The target is an SCP-2 sterol transfer family protein from Micromonosporaceae.

Target sequence: MSHAADDDIEAFFDRVARFGYEPRLERTSGTMRFEIFDDQRADQETDHWLVTFSRGHLDASRGQHPADTVIRIDRATFRDLITGRANMVENWLRNRVQAFGAPTLLFQFWLIPGLFPGPPDADHPRDFVRRARR

Starting binder sequence: NREKIREAEREAERMRENYPAKLRILKKYWFEAKAVWRASGGDQDARALWLQFKALYEEAYPIAGRLPKEDEEDFREFKRENQ

All structures and binding effects here are computed by a model rather than measured.

## Candidate 1: F53L

F53 sits in helix 2 of the starting binder, which the model cannot place reliably on the target, so it has no known contacts. Would the smaller side chain of F53L hurt binding?

Result: Yes, it is predicted to hurt. The placement stays uncertain, leaving no contacts to explain why. The starting design remains the incumbent, the best so far.

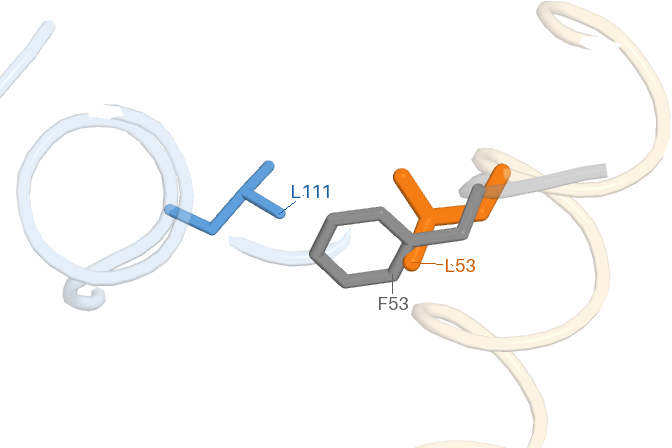
Binder change F53L with target L111, showing the old side chain in gray, the new one in orange and target residues in blue. These views use one predicted model apiece and draw its polar contacts as dashes; some don't hold up in repeat predictions, and the text doesn't count them.

## Candidate 2: A46L

A46, also in the binder's helix 2, has no established partner. How does binding shift, if at all, with the bulkier A46L?

Result: The prediction shifts downward. The added hydrophobic bulk brings no dependable pose, and the change is dropped.

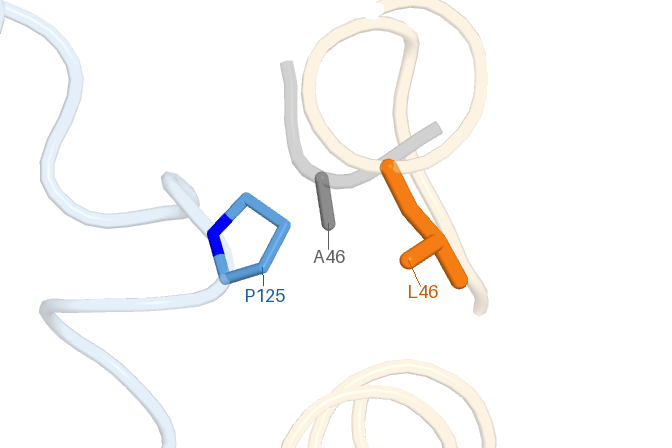
Binder change A46L with target P125.

## Candidate 3: I25L and F53L

Neither I25 in the binder's helix 1 nor F53 has assignable contacts. Does making both leucine strengthen, weaken or preserve binding?

Result: Weakens, by this estimate, with the pose still unsettled. F53L fares worse alone too, so this says little about I25L. Neither is kept.

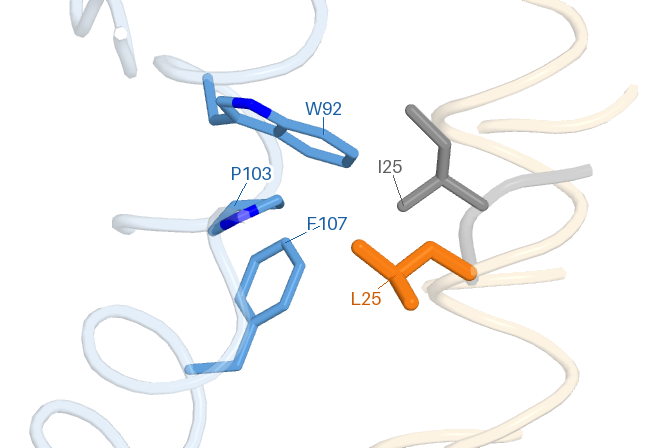
Binder change I25L with target W92, P103 and F107.

## Candidate 4: D45H

D45H replaces an acid in the binder's helix 2, its partners unknown, with a mostly neutral ring. Is affinity likely to rise or fall?

Result: It is predicted to fall. There is no trustworthy interface from which to read a cause, and D45 stays.

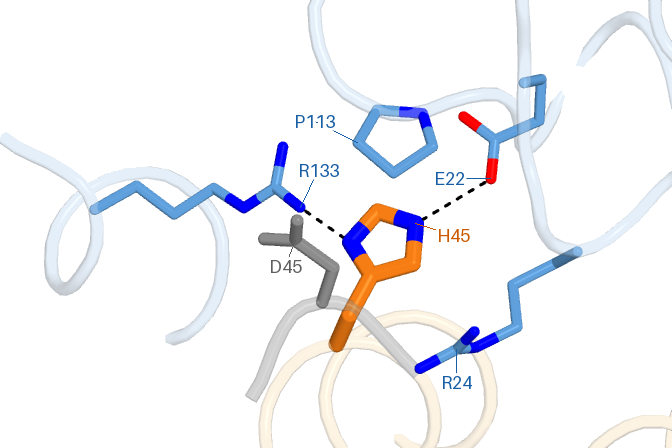
Binder change D45H with target E22, R24, P113 and R133.

## Candidate 5: K22F and L49H

These changes remove a charge from the binder's helix 1 and add polarity to helix 2, at positions without established contacts. Are they a help, a hindrance or neither?

Result: A predicted hindrance. Docking remains uncertain and the two effects cannot be separated. Both changes are discarded.

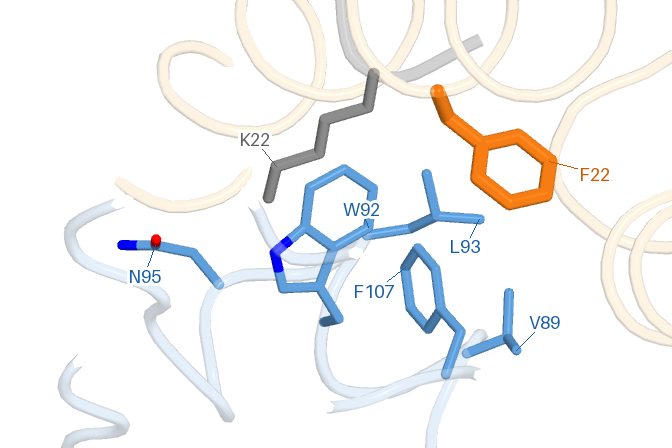
Binder change K22F with target V89, W92, L93, N95 and F107.

## Candidate 6: N1S

N1 lies in the loop at the binder's tip, with no known target contact. Is N1S predicted to be the better binder?

Result: No, predicted comparable, and still without a reliable pose. Exchanging small polar residues at a chain end plausibly alters little. The incumbent stands.

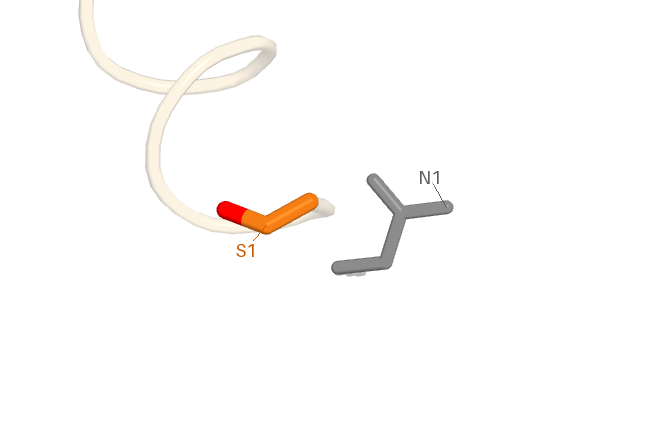
Binder change N1S, with no target residue near enough to draw.

## Candidate 7: D45H and A46L

These neighbors in the binder's helix 2 have no defined contacts. Would changing them together hurt binding?

Result: Yes, the pair is predicted to hurt, as each does alone. No credible pose emerges to suggest a reason, and the starting design stays.

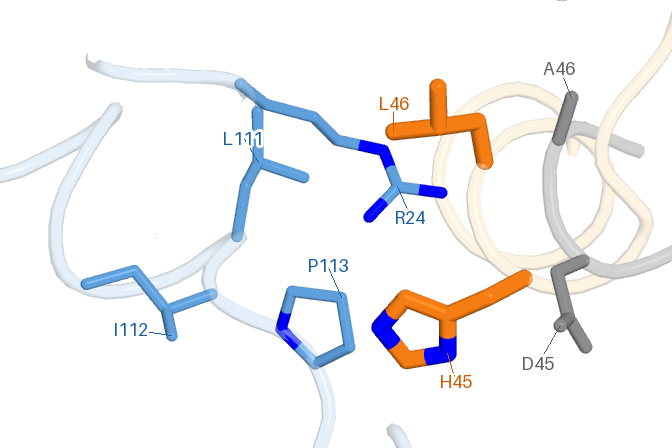
Binder changes D45H and A46L with target R24, L111, I112 and P113.

## Candidate 8: Y29V and E59Q

Y29V shrinks a side chain in the binder's helix 1, and E59Q neutralizes one in helix 2. Neither old residue has known partners. Which way does binding shift?

Result: Sharply upward in the prediction, and the binder now takes a well-defined pose. V29 grazes target T104, while Q59 hydrogen-bonds to target N87 and rests against F128. Removing the large ring may let the helices seat, or the neutral amide may suit this patch better than an acid. Neither change is tested alone, so the credit belongs to the pair. This becomes the incumbent.

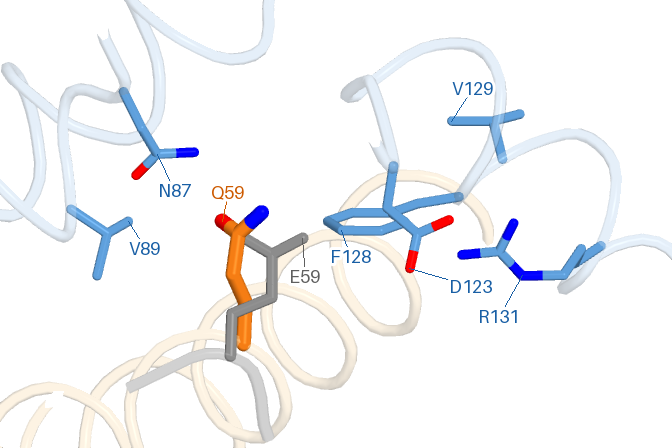
Binder change E59Q with target N87, V89, D123, F128, V129 and R131.

## Candidate 9: V36K and A64G

The binder's V36, in helix 1, lightly brushes target R27, and A64, in helix 2, does the same with target L93. Do V36K and A64G strengthen, weaken or preserve binding?

Result: They weaken it greatly, by this estimate, and the pose becomes unreliable. Lysine could repel target R27, and glycine could loosen the helix, but either or both may be responsible. Neither is carried forward.

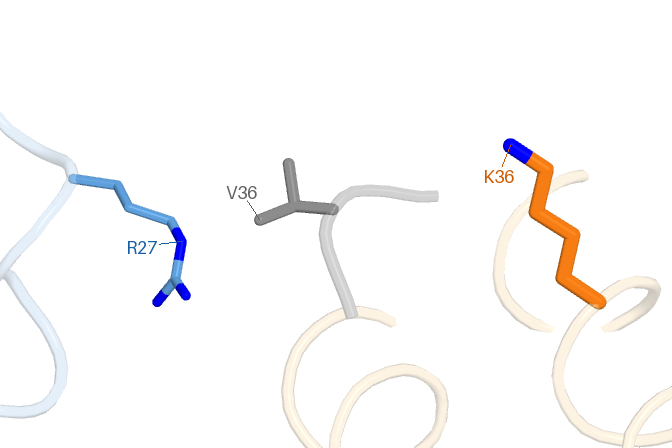
Binder change V36K with target R27.

## Candidate 10: D45H

In the incumbent, the binder's D45 lies against target P23 and R24. Is D45H likely to gain or lose affinity in this setting?

Result: A large loss is predicted, and the model can no longer place the binder with confidence. A short acid probably suits this arginine-bearing target loop better than a bulkier ring without negative charge. D45 is retained.

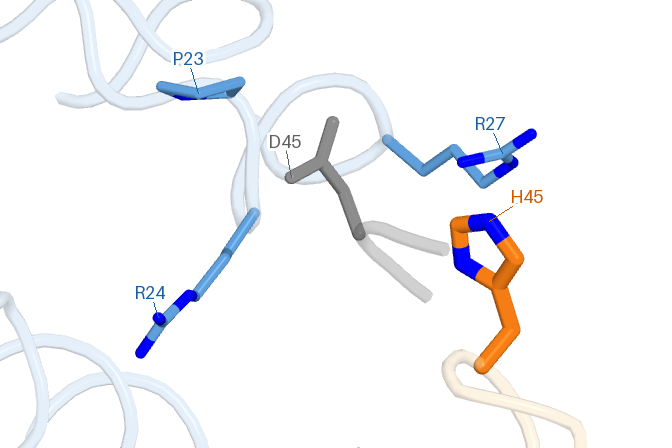
Binder change D45H with target P23, R24 and R27.

## Candidate 11: R16H and R66D

The binder's R16, in helix 1, has no consistent target contact. Its R66, in helix 2, sits near the like charge of target R94. What is the verdict on R16H with R66D: help, hindrance or neither?

Result: A hindrance, the model predicts. The pose moves, H16 meets target N95, and D66 finds no lasting partner. Reversing the charge might seem to turn repulsion into attraction, but no salt bridge appears at D66. The loss cannot be assigned to either change, and both are dropped.

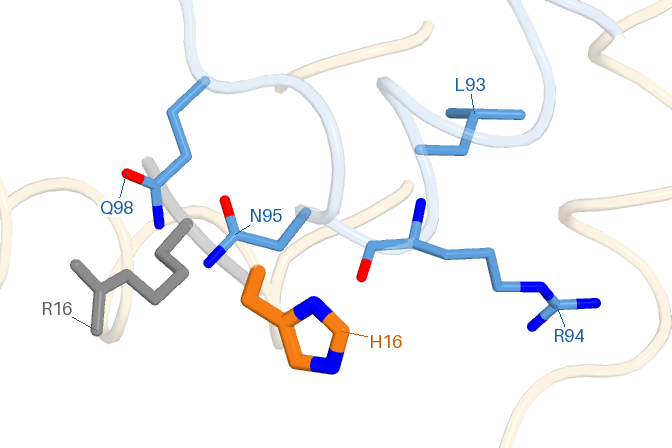
Binder change R16H with target L93, R94, N95 and Q98.

## Candidate 12: K22I

The binder's K22, in helix 1, hydrogen-bonds to the backbone of target W92 and lies along W92 and L93. Is K22I predicted to bind better?

Result: No, predicted far worse, with no dependable pose left. Lysine offers a long hydrocarbon stem for packing and an amine for hydrogen bonding. Isoleucine lacks both the reach and the amine, which probably explains the loss. The phenylalanine tried earlier also lacks the amine, although that candidate carries a second change. K22 stays.

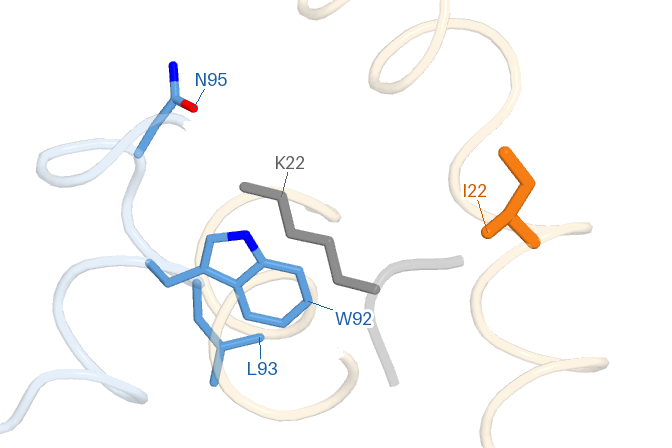
Binder change K22I with target W92, L93 and N95.

## Candidate 13: F53A

In the incumbent, the binder's F53 nestles against F107, Q108 and L111 on a target helix. Would F53A hurt binding?

Result: Yes, it is predicted to hurt badly. A53 only skims target L111, and the binder repositions. Its M15 picks up target L93 and R94, and I25 picks up T104, but D43, D45 and A48 lose their contacts with target R27, P23 and R24, respectively. The aromatic ring likely fills space that smaller side chains cannot, which also fits the earlier F53L outcome. F53 is kept.

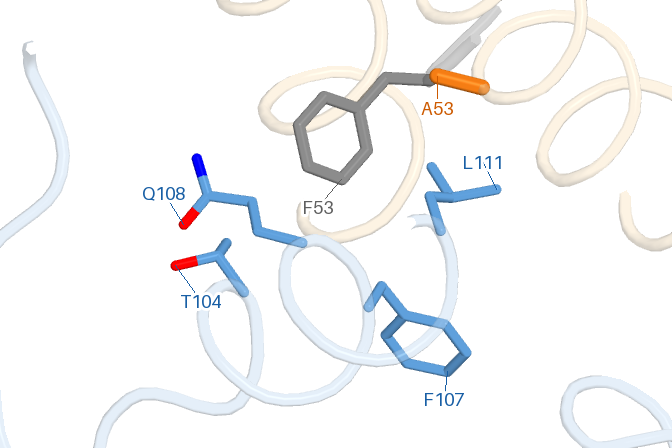
Binder change F53A with target T104, F107, Q108 and L111.

## Candidate 14: A46L

The binder's A46 now makes glancing contact with target R27. How does binding shift, if at all, with A46L?

Result: It shows no real shift in the prediction. L46 packs against target R27, binder M15 reaches target R94, and binder L67 reaches target L93 and R94. However, the salt bridge from binder D43 to target R27 disappears, so gains and losses may cancel. Leucine helps in neither background, and the incumbent holds.

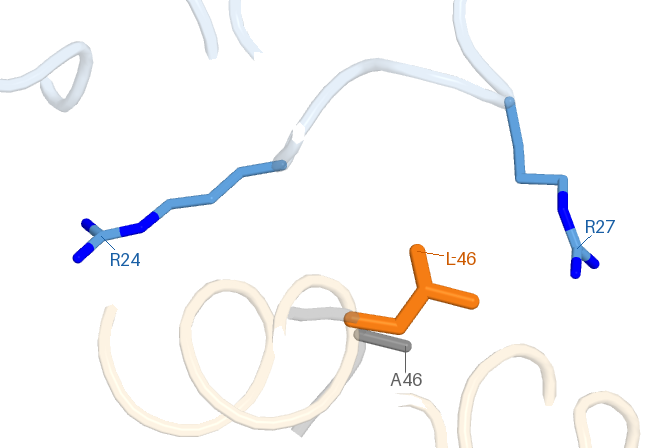
Binder change A46L with target R24 and R27.

## Candidate 15: P68V

P68 sits in the binder's helix 2 and has no persistent contact with the target. Does P68V strengthen, weaken or preserve binding?

Result: Strengthens, by this estimate. V68 has no regular target partner either, but its neighbor L67 now packs against target L93 and R94, and binder D43 adds packing with target R27. Proline cannot donate the backbone hydrogen bond a helix needs, so replacing it may let helix 2 present its side chains better. P68V joins Y29V and E59Q in the new incumbent.

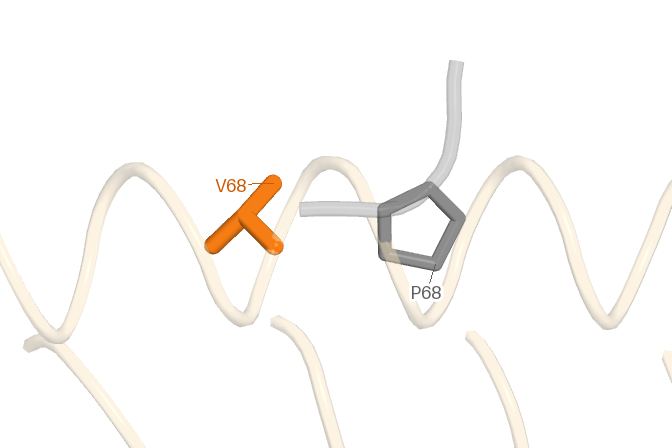
Binder change P68V, with no target residue within drawing range.

## Candidate 16: Y19D

The binder's Y19, in helix 1, leans on target L93. Is Y19D likely to gain or lose affinity?

Result: Likely to lose affinity, according to the model. D19 scarcely reaches target L93, and binder D43 loses its packing with target R27. A short, charged side chain probably covers the leucine poorly compared with an aromatic ring. Y19 remains.

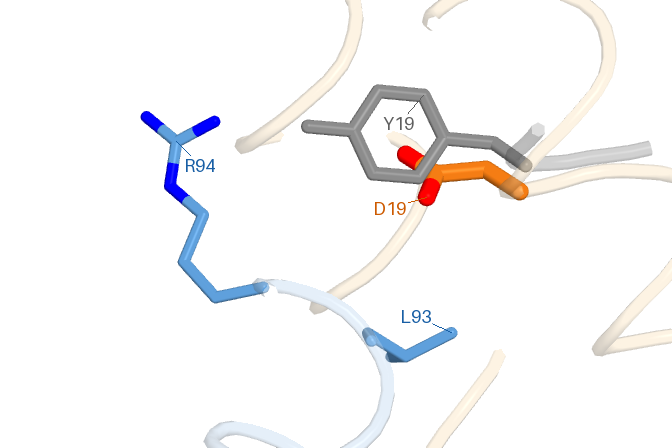
Binder change Y19D with target L93 and R94.

## Candidate 17: D43N

D43, in the loop between the binder's helices, packs against target R27 and forms a salt bridge with it. Is the uncharged D43N a help, a hindrance or neither?

Result: Neither, really, in the prediction. N43 keeps the packing and hydrogen-bonds to target R27, while binder D71 loses its salt bridge with target R94. A similarly shaped polar group seems enough here. With no clear gain, the incumbent keeps D43.

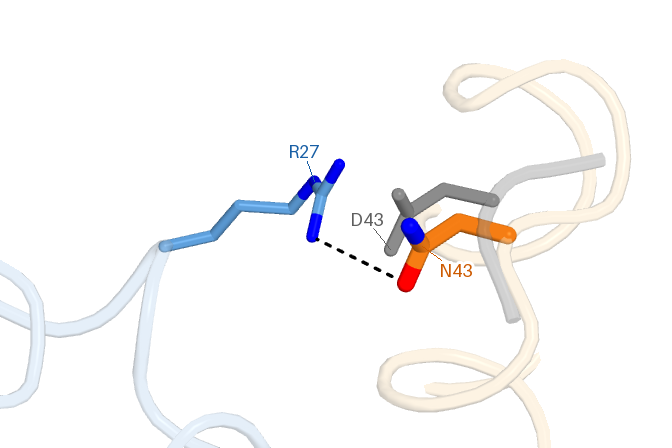
Binder change D43N with target R27.

## Candidate 18: L49Y and D71Y

In the binder's helix 2, L49 packs against target L25 and Q108, and D71 forms a salt bridge with target R94. Is the variant with both L49Y and D71Y predicted to bind better?

Result: No, predicted worse. Y49 keeps both partners and adds a hydrogen bond to target Q108, while Y71 gives up the salt bridge and settles against target F128. The pose moves, and binder D43 stops packing against target R27. The lost charge pair or the extra bulk could outweigh the new contacts, but neither change is isolated. Both are set aside.

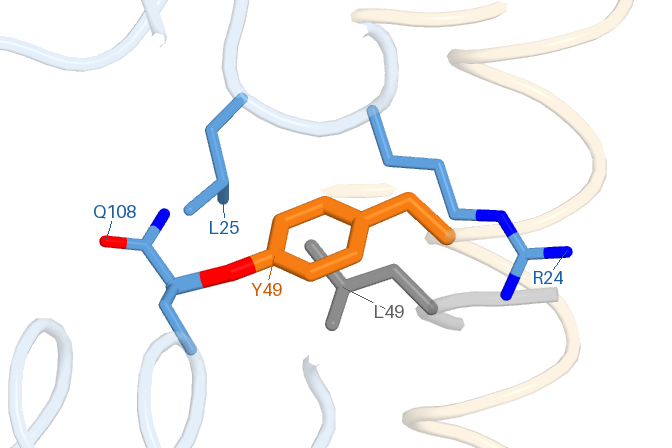
Binder change L49Y with target R24, L25 and Q108.

## Candidate 19: L26E and L51D

The binder's L26, in helix 1, sits against target W92 and F107, while L51, in helix 2, just brushes target V129. Would L26E with L51D hurt binding?

Result: Yes, it is predicted to hurt. E26 still touches both rings, D51 has no stable contact, and binder V29 and I63 gain packing with target F107 and V89, respectively. Burying an acid against aromatic rings is probably costly even when contact persists, though L51D may contribute too. The incumbent stays.

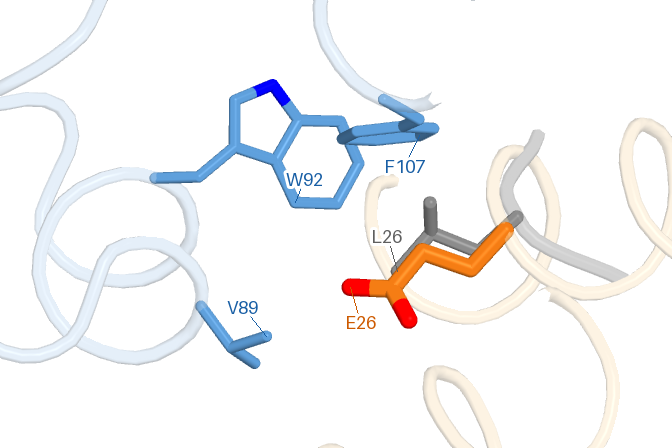
Binder change L26E with target V89, W92 and F107.

## What the target wants

The best design overall is candidate 15, carrying Y29V, E59Q and P68V. It is predicted to bind far better than the start, with a confidently modelled interface.

Final binder sequence: NREKIREAEREAERMRENYPAKLRILKKVWFEAKAVWRASGGDQDARALWLQFKALYEQAYPIAGRLVKEDEEDFREFKRENQ

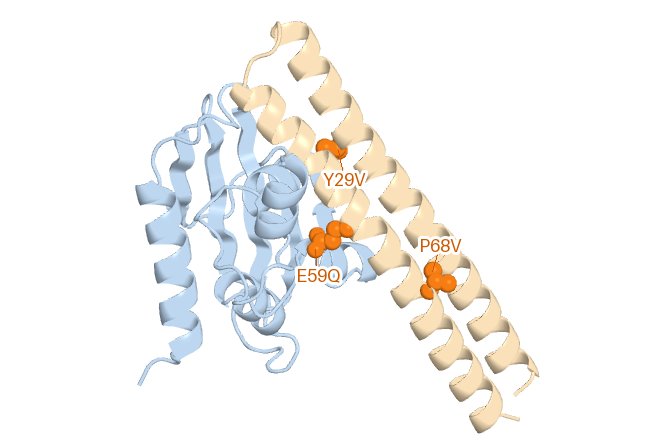
The final complex, with the target in pale blue, the binder in pale orange and side chains that differ from the start as orange spheres.

The predictions favor a hydrophobic center laid over the target's helices. The binder needs a large aromatic at F53, against target F107, Q108 and L111, and benefits from the ring of Y19 over target L93. Binder I25, L26, L49, L56, I63 and L67 extend the nonpolar surface, notably across target V89, W92, L93 and F107, though none is tested alone.

Polar side chains appear to hold that surface in position. Binder K22 supplies a long stem and an amine, hydrogen-bonding to target N95 and the backbone of W92. Binder N18 bonds to the backbone of target L93, and Q52 to target R24 and the backbone of L111. At one edge, the predictions favor the short acid D45 beside target P23, and either aspartate or asparagine at binder position 43 facing target R27. At the other, binder E70 and D71 pair with target R94, and R66 with target E90.

The model also favors valine over proline at binder position 68, and V29 together with Q59, which in the final design rests against target P125. It disfavors shrinking F53, replacing K22 with a hydrophobic residue, and putting histidine at binder position 45 or aspartate at 19. Paired changes suggest, less firmly, avoiding acids in the hydrophobic center, positive charge beside target R27 and glycine within helix 2.